# Mutating an antibody Fv against Cas2

The target was CRISPR-associated endoribonuclease Cas2 from Eubacteriales: MENSNELKYRVLIIYDITEDKPRIKLSKLLSSYGVRVQKSAFEASLNKKQYEKLIFELDRYVGREDSIRMYKLYEDSEVITYGKADEAIFDDVIIV

The starting Fv, with each chain numbered sequentially: VH: QVQLVQSGAEVKKPGSSVKVSCKASGYTITGYGLSWVRQAPGQGLEWIGGIFTFFDIENYNAKFQGRVTITVDKSTTTAYMELSSLRSEDTAVYFCARGLNQFSLGRLEVWGQGTTVTVSS VL: DIQMTQSPSSLSASVGDRVTITCKASQSIDSRPAWYQQKPGKAPKFLIYAGDKRASGVPDRFSGSGSGTDFTLTISSLQPEDFATYFCQQNYGFISTFGQGTKLEIK

The two are predicted to dock like this:
Amino acid sequence: MENSNELKYRVLIIYDITEDKPRIKLSKLLSSYGVRVQKSAFEASLNKKQYEKLIFELDRYVGREDSIRMYKLYEDSEVITYGKADEAIFDDVIIV
Amino acid sequence: QVQLVQSGAEVKKPGSSVKVSCKASGYTITGYGLSWVRQAPGQGLEWIGGIFTFFDIENYNAKFQGRVTITVDKSTTTAYMELSSLRSEDTAVYFCARGLNQFSLGRLEVWGQGTTVTVSS
Amino acid sequence: DIQMTQSPSSLSASVGDRVTITCKASQSIDSRPAWYQQKPGKAPKFLIYAGDKRASGVPDRFSGSGSGTDFTLTISSLQPEDFATYFCQQNYGFISTFGQGTKLEIK
């Protein structure tokens, strides 16, 4: 954000939200943090403040039959893609 | 069965601290947020703070910032709330409560039985 | 912080009555509040979440509605066991806040 050399949390967020309205709102929220990489999956590079804020904001979109998973990736985690996935938003992610 | 069992009643002097425990059972503790809520005699509910147990991220009501610490011991599946510099107005029933999911410090589905803390000279 | 103001503070009603309790947020909120029932000497019981969804085991006479700043809890046909204090709760932003409560007395 303002400080490009801040420690970054590289996250993959996947979700299964059964109702249309909260699913659309969640998608909009996640788009403000990162990039859609699959129908129900986003990748983001977050500073600590954004990471904690996102965790706090996710609750309101999830009912009892819904799920969200957030995976925090290591800085050196390898990402391998096929097809239309040649743009990841991680600063040093290498698409092979 | 999902259950939150709290430690017993405490009587404390002004200026001291209290540490209330909340033993969780019947569920995977890291799958849910956990909050602490108090209720002074004859009063409403007041959210103190909570912990996103999977992420080890705490969030506190500003009213209590600097006086309260919320922790979780994952190995014993026990949460703790420690409130320091006690005053008579801290006399209340203190509840722990579990949220709906790992992101939830509100929407408190499961509640402990409450712990009465009395602060008096 | 978003303040939640409940009305009325207390009310008396008869078995079978339709009862409405309102909760007003100090600013428009995107997520809808939860509602809790608390009987004397007991922990609160989770009643409604996301404004209109009943928690597990909650009878269908309880319903929630509203949007923006104005939210309601409705009990369509009051039963003797519904004597309690009711609280709304918002969890928008970083601080959870409760309304001050509405005491429901059954005549």

All structures and binding effects here were predicted by computer, and none was measured in a lab.

## Trial 1: light Asp30 to Tyr

Light Asp30, in CDR-L1, formed a salt bridge with target Lys25. Set against the reference (the best design so far, initially the starting Fv), the Tyr variant was predicted to be a far weaker binder. It could not be placed reliably on the target, possibly because a neutral ring cannot replace the charge pair.

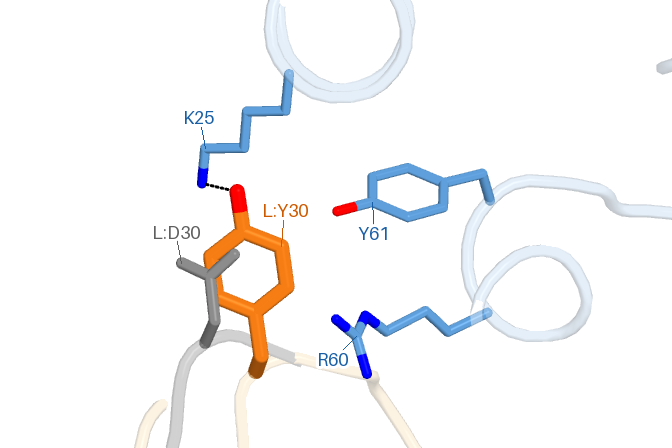
Light Asp30 to Tyr, with the old side chain gray, the new one orange, and target Lys25, Arg60 and Tyr61 blue. Only one of the repeated predictions is pictured each time, with dashes for its possible hydrogen bonds; a bond that most other predictions lack is treated as absent in the text.

## Trial 2: heavy Glu109 to Ile

Heavy Glu109, in CDR-H3, made a salt bridge with target Arg64. Incorporating Ile was predicted to reduce affinity sharply. No dependable complex emerged, and the likely cost was leaving that arginine without its acidic partner.

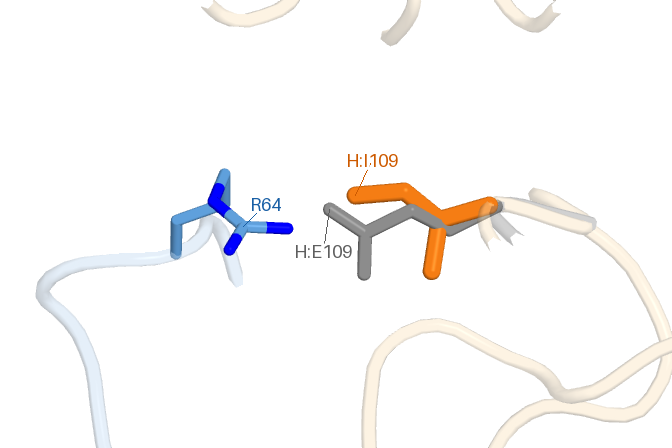
Heavy Glu109 to Ile, overlaid on the reference pose beside target Arg64.

## Trial 3: heavy Phe52 to Leu and heavy Arg107 to Phe

Heavy Phe52, in CDR-H2, rested against target Ile55 and Phe56. Heavy Arg107, in CDR-H3, lay against target Asp59, formed a salt bridge with it, and hydrogen-bonded to the target backbone at Asp59 and Val62. Benchmarked against the reference, the double variant ranked far lower for predicted binding. Its pose was uncertain. Losing the arginine's polar network could explain the drop, but the smaller Leu may also have contributed.

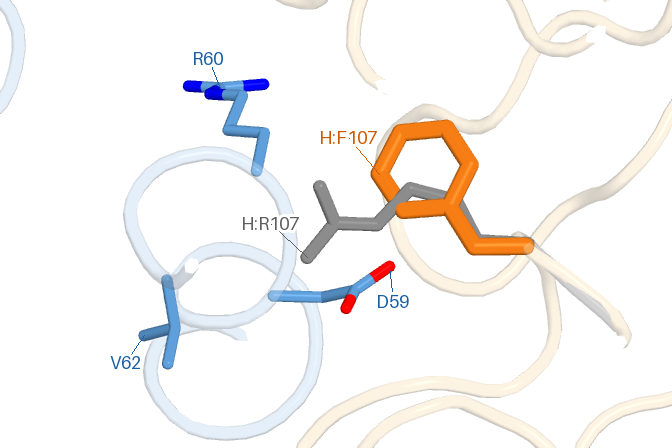
Heavy Arg107 to Phe, overlaid on the reference pose with target Asp59, Arg60 and Val62.

## Trial 4: heavy Asn101 to Thr

Heavy Asn101, in CDR-H3, hydrogen-bonded to target Asp59 and touched target Val62. Relative to the reference, Thr was predicted to benefit binding, and it was carried forward.

Thr kept the valine contact but lost the hydrogen bond, while light Asp30 gained packing against target Lys25. The bond may have been expendable because target Asp59 had other partners, and threonine's methyl group plausibly suited the valine.

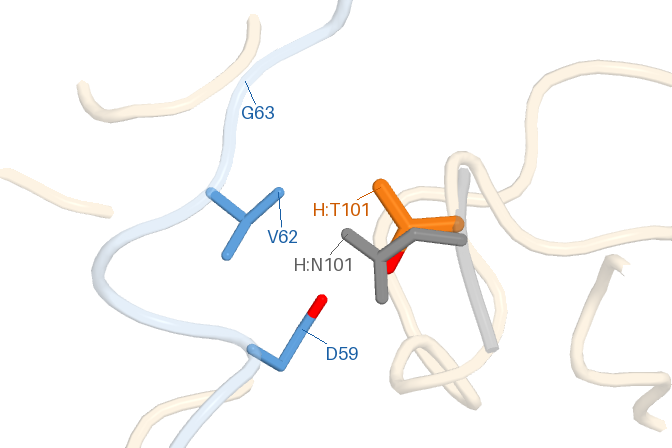
Heavy Asn101 to Thr near target Asp59, Val62 and Gly63.

## Trial 5: heavy Phe103 to Tyr

Heavy Phe103, in CDR-H3, sat against target Leu58, Asp59 and Ile68, between a helix and a strand. The Tyr variant was modelled as a stronger binder than the reference and replaced it.

Tyr kept those contacts, reached target Val62 and hydrogen-bonded to the backbone of target Ile68, although light Phe94 lost contact with target Lys53. The hydroxyl probably added a polar anchor while preserving the ring's packing.

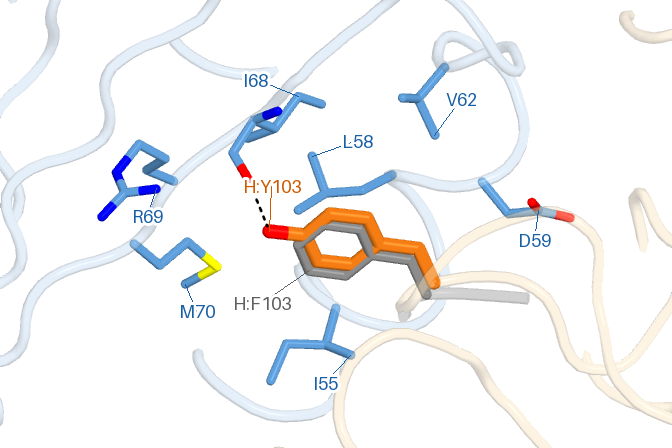
Heavy Phe103 to Tyr among target Leu58, Asp59, Val62 and Ile68.

## Trial 6: heavy Ser104 to Thr and light Ser31 to Glu

Heavy Ser104, in CDR-H3, hydrogen-bonded to target Asp59, while light Ser31, in CDR-L1, grazed target Arg60. Incorporating both mutations greatly reduced predicted affinity. No convincing pose was found. Thr retains a hydroxyl, so its extra methyl may have crowded the site, but the new Glu could equally have been responsible.

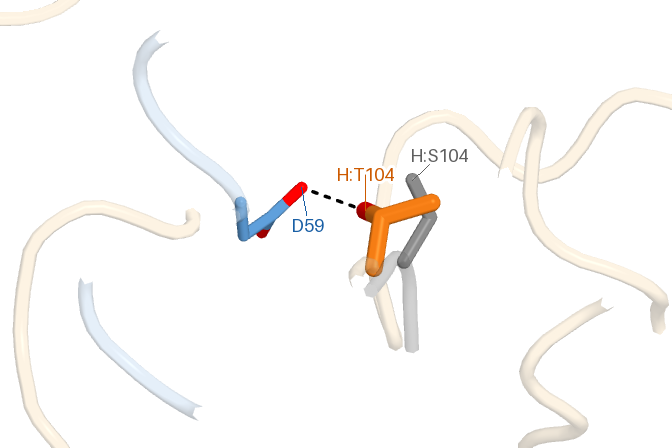
Heavy Ser104 to Thr beside target Asp59.

## Trial 7: heavy Glu109 to Val

Heavy Glu109 still paired with target Arg64 in the reference. Against that benchmark, the Val variant ranked far lower for computed binding. Like Ile, it gave no reliable complex, suggesting that a branched hydrocarbon could not stand in for the carboxylate.

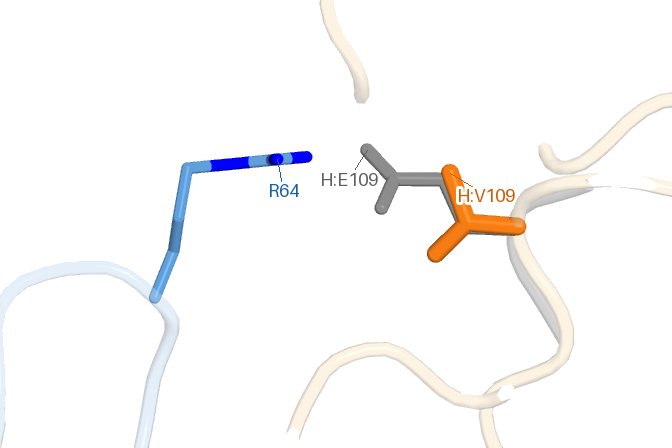
Heavy Glu109 to Val, overlaid on the reference pose beside target Arg64.

## Trial 8: heavy Glu58 to Ile and light Arg32 to Asn

Heavy Glu58, in CDR-H2, only brushed target Phe56, and light Arg32, in CDR-L1, had no consistent target contact. Together the mutations were predicted to be beneficial relative to the reference, and both were kept.

Neither new residue engaged the target steadily, so the contacts did not explain the gain. Removing peripheral charges may have helped, but neither mutation was tested alone.

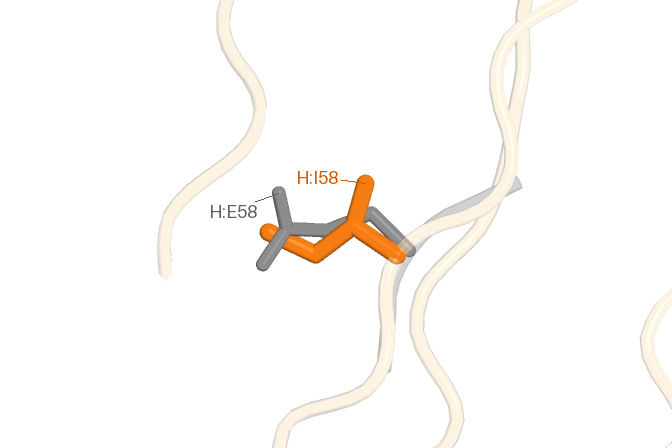
Heavy Glu58 to Ile, with no target residue close enough to draw.

## Trial 9: light Phe94 to Pro

Light Phe94, in CDR-L3, by now only skimmed target Phe56. Set against the reference, the Pro variant was predicted to be a roughly equivalent binder and was not adopted. Pro made the same glancing contact, suggesting that the aromatic ring had been contributing little.

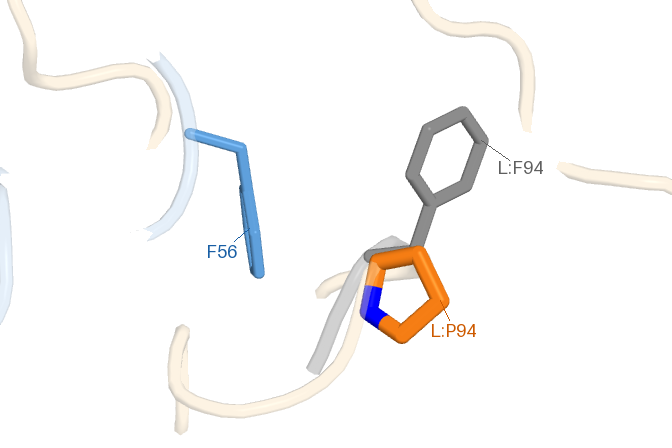
Light Phe94 to Pro near target Phe56.

## Trial 10: heavy Tyr103 to Lys

Heavy Tyr103 contacted target Leu58, Asp59, Val62 and Ile68, hydrogen-bonding to the backbone of the last. Incorporating Lys was predicted to cut affinity severely. No trustworthy pose remained. Despite the nearby aspartate, a flexible cation probably suited this largely hydrophobic site poorly.

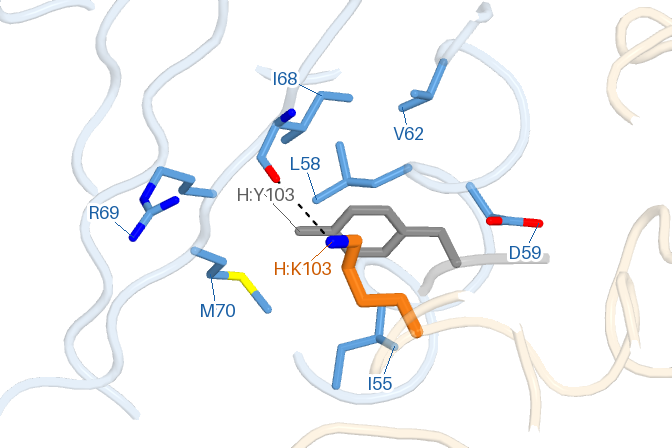
Heavy Tyr103 to Lys among target Leu58, Asp59, Val62 and Ile68.

## Trial 11: heavy Ser104 to Glu

Heavy Ser104 supplied a hydrogen bond to target Asp59. Compared with the reference, the Glu variant ranked far lower for predicted binding. Its placement was unresolved, but a longer, negative side chain would likely crowd and repel the aspartate.

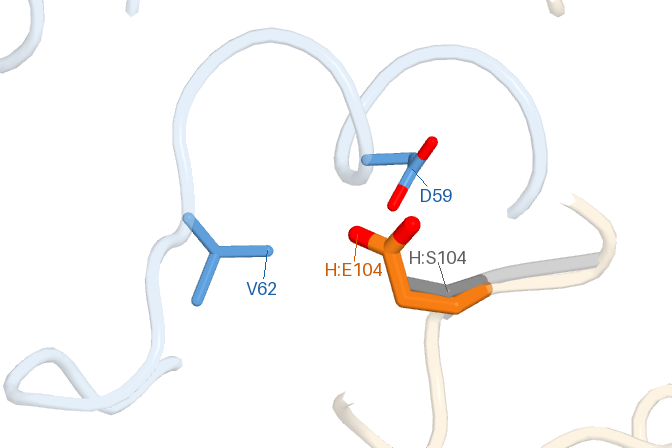
Heavy Ser104 to Glu, overlaid on the reference pose with target Asp59 and Val62.

## Trial 12: light Pro33 to Val

Light Pro33, in CDR-L1, made no lasting target contact. Val was predicted to be about neutral for binding, so the reference stood. Val also stayed off the target. Heavy Arg107 gained packing against target Asp59, as did light Asn32 against target Arg60, without evident benefit.

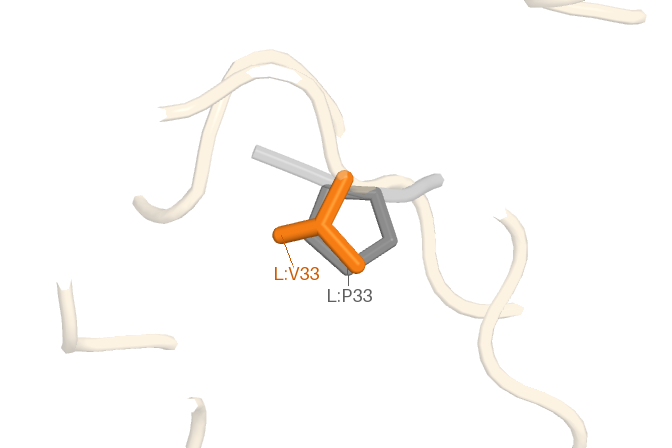
Light Pro33 to Val, with no target residue near enough to show.

## Trial 13: heavy Ile57 to Leu and light Ile95 to Glu

Heavy Ile57, in CDR-H2, leaned on target Tyr51 and Glu52, while light Ile95, in CDR-L3, had no stable target contact. The double variant was computed to be a weaker binder than the reference.

Leu kept target Glu52 but traded target Tyr51 for Ile55, and the new Glu grazed target Phe56. Either the shifted packing or a charge beside that ring could have been the cost.

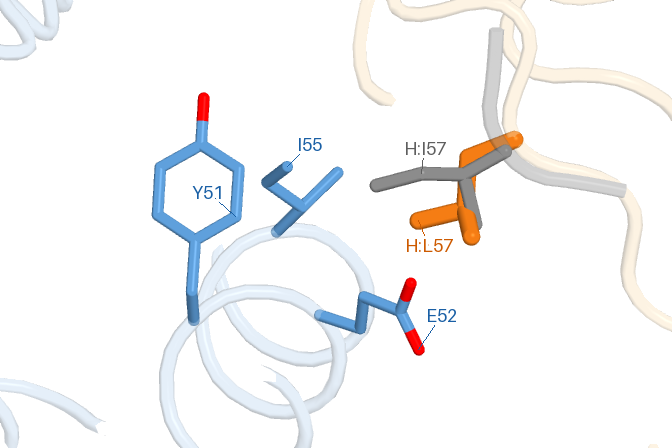
Heavy Ile57 to Leu with target Tyr51, Glu52 and Ile55.

## Trial 14: heavy Tyr103 to Arg and light Ser31 to Phe

Heavy Tyr103 occupied the site around target Leu58 and Ile68, and light Ser31 lightly touched target Arg60. Incorporating Arg and Phe lowered predicted affinity steeply. The complex could not be modelled with confidence. This echoed the Lys result, although the bulky light-chain mutation may have shared the blame.

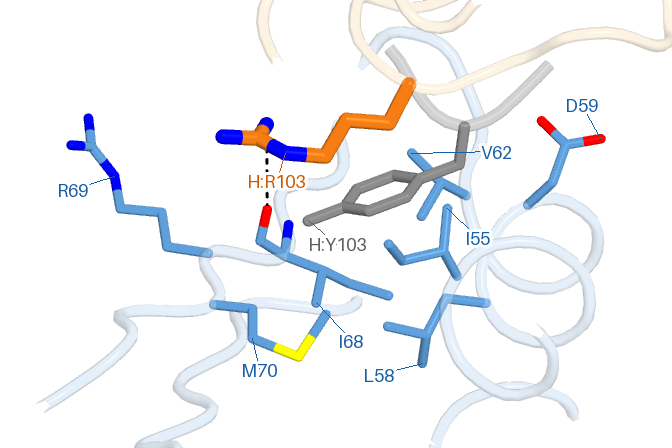
Heavy Tyr103 to Arg among target Leu58, Asp59, Val62 and Ile68.

## Trial 15: heavy Tyr103 to Phe and light Tyr92 to Asp

Heavy Tyr103 hydrogen-bonded to the backbone of target Ile68. Light Tyr92, in CDR-L3, lay against target Arg60 and hydrogen-bonded to it through its own backbone. Benchmarked against the reference, this variant ranked lower for predicted binding.

Phe touched target Ile55 but lost the hydrogen bond and the contact with target Val62. Asp kept both interactions with target Arg60 and added a salt bridge, while heavy Leu100 reached target Arg64. These gains apparently did not offset losing the hydroxyl favored in trial 5, though removing the light-chain ring may also have hurt.

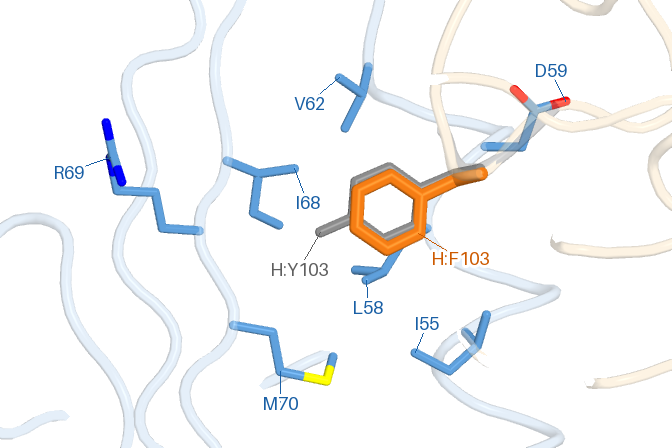
Heavy Tyr103 to Phe among target Ile55, Leu58, Asp59, Val62 and Ile68.

## Trial 16: heavy Arg107 to Tyr

Heavy Arg107 held target Asp59 in a salt bridge and hydrogen-bonded to the target backbone at Asp59 and Val62. Relative to the reference, Tyr was predicted to be highly detrimental to binding. It barely reached the aspartate, and presumably could replace neither arginine's charge nor its multiple hydrogen-bond donors.

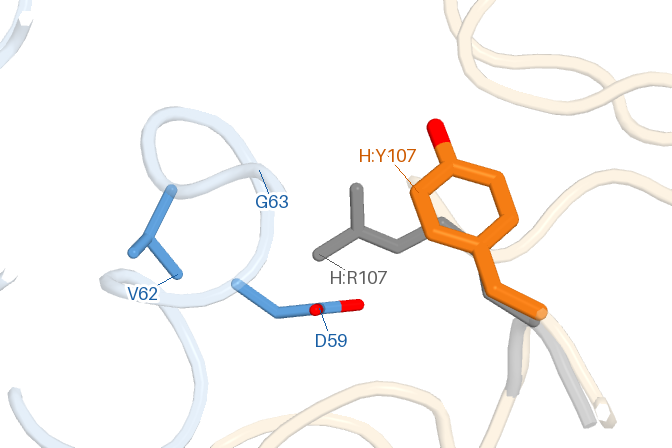
Heavy Arg107 to Tyr near target Asp59, Val62 and Gly63.

## The resulting design

The best design came from trial 8 and combined heavy Asn101 to Thr, heavy Phe103 to Tyr, heavy Glu58 to Ile and light Arg32 to Asn. It ranked far above the start for predicted binding, with moderate confidence in the modelled interface.

Its sequence: VH: QVQLVQSGAEVKKPGSSVKVSCKASGYTITGYGLSWVRQAPGQGLEWIGGIFTFFDIINYNAKFQGRVTITVDKSTTTAYMELSSLRSEDTAVYFCARGLTQYSLGRLEVWGQGTTVTVSS VL: DIQMTQSPSSLSASVGDRVTITCKASQSIDSNPAWYQQKPGKAPKFLIYAGDKRASGVPDRFSGSGSGTDFTLTISSLQPEDFATYFCQQNYGFISTFGQGTKLEIK

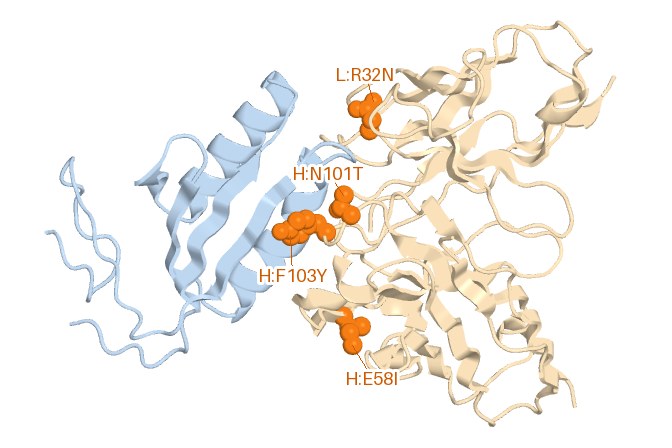
The whole final complex, with the target pale blue, the binder pale orange and the mutated side chains as orange spheres.

## What this target wants

The predictions favored surrounding target Asp59 with hydrogen-bond donors: a positive Arg at heavy 107, a small Ser at heavy 104 and the untested light Asn91. Next to these, they preferred Tyr at heavy 103 for ring packing plus a backbone bond, and Thr at heavy 101 against target Val62.

Acidic side chains were favored at heavy 109 and light 30, opposite target Arg64 and Lys25. The best model also kept heavy Phe52, Phe55 and Ile57 against the target helix, light Tyr92 against target Arg60, and light Lys53 paired with target Glu19, though none of these was mutated alone.

The predictions argued against swapping the tested salt bridges for hydrophobic or aromatic residues, placing a cation at heavy 103, or putting an acid at heavy 104.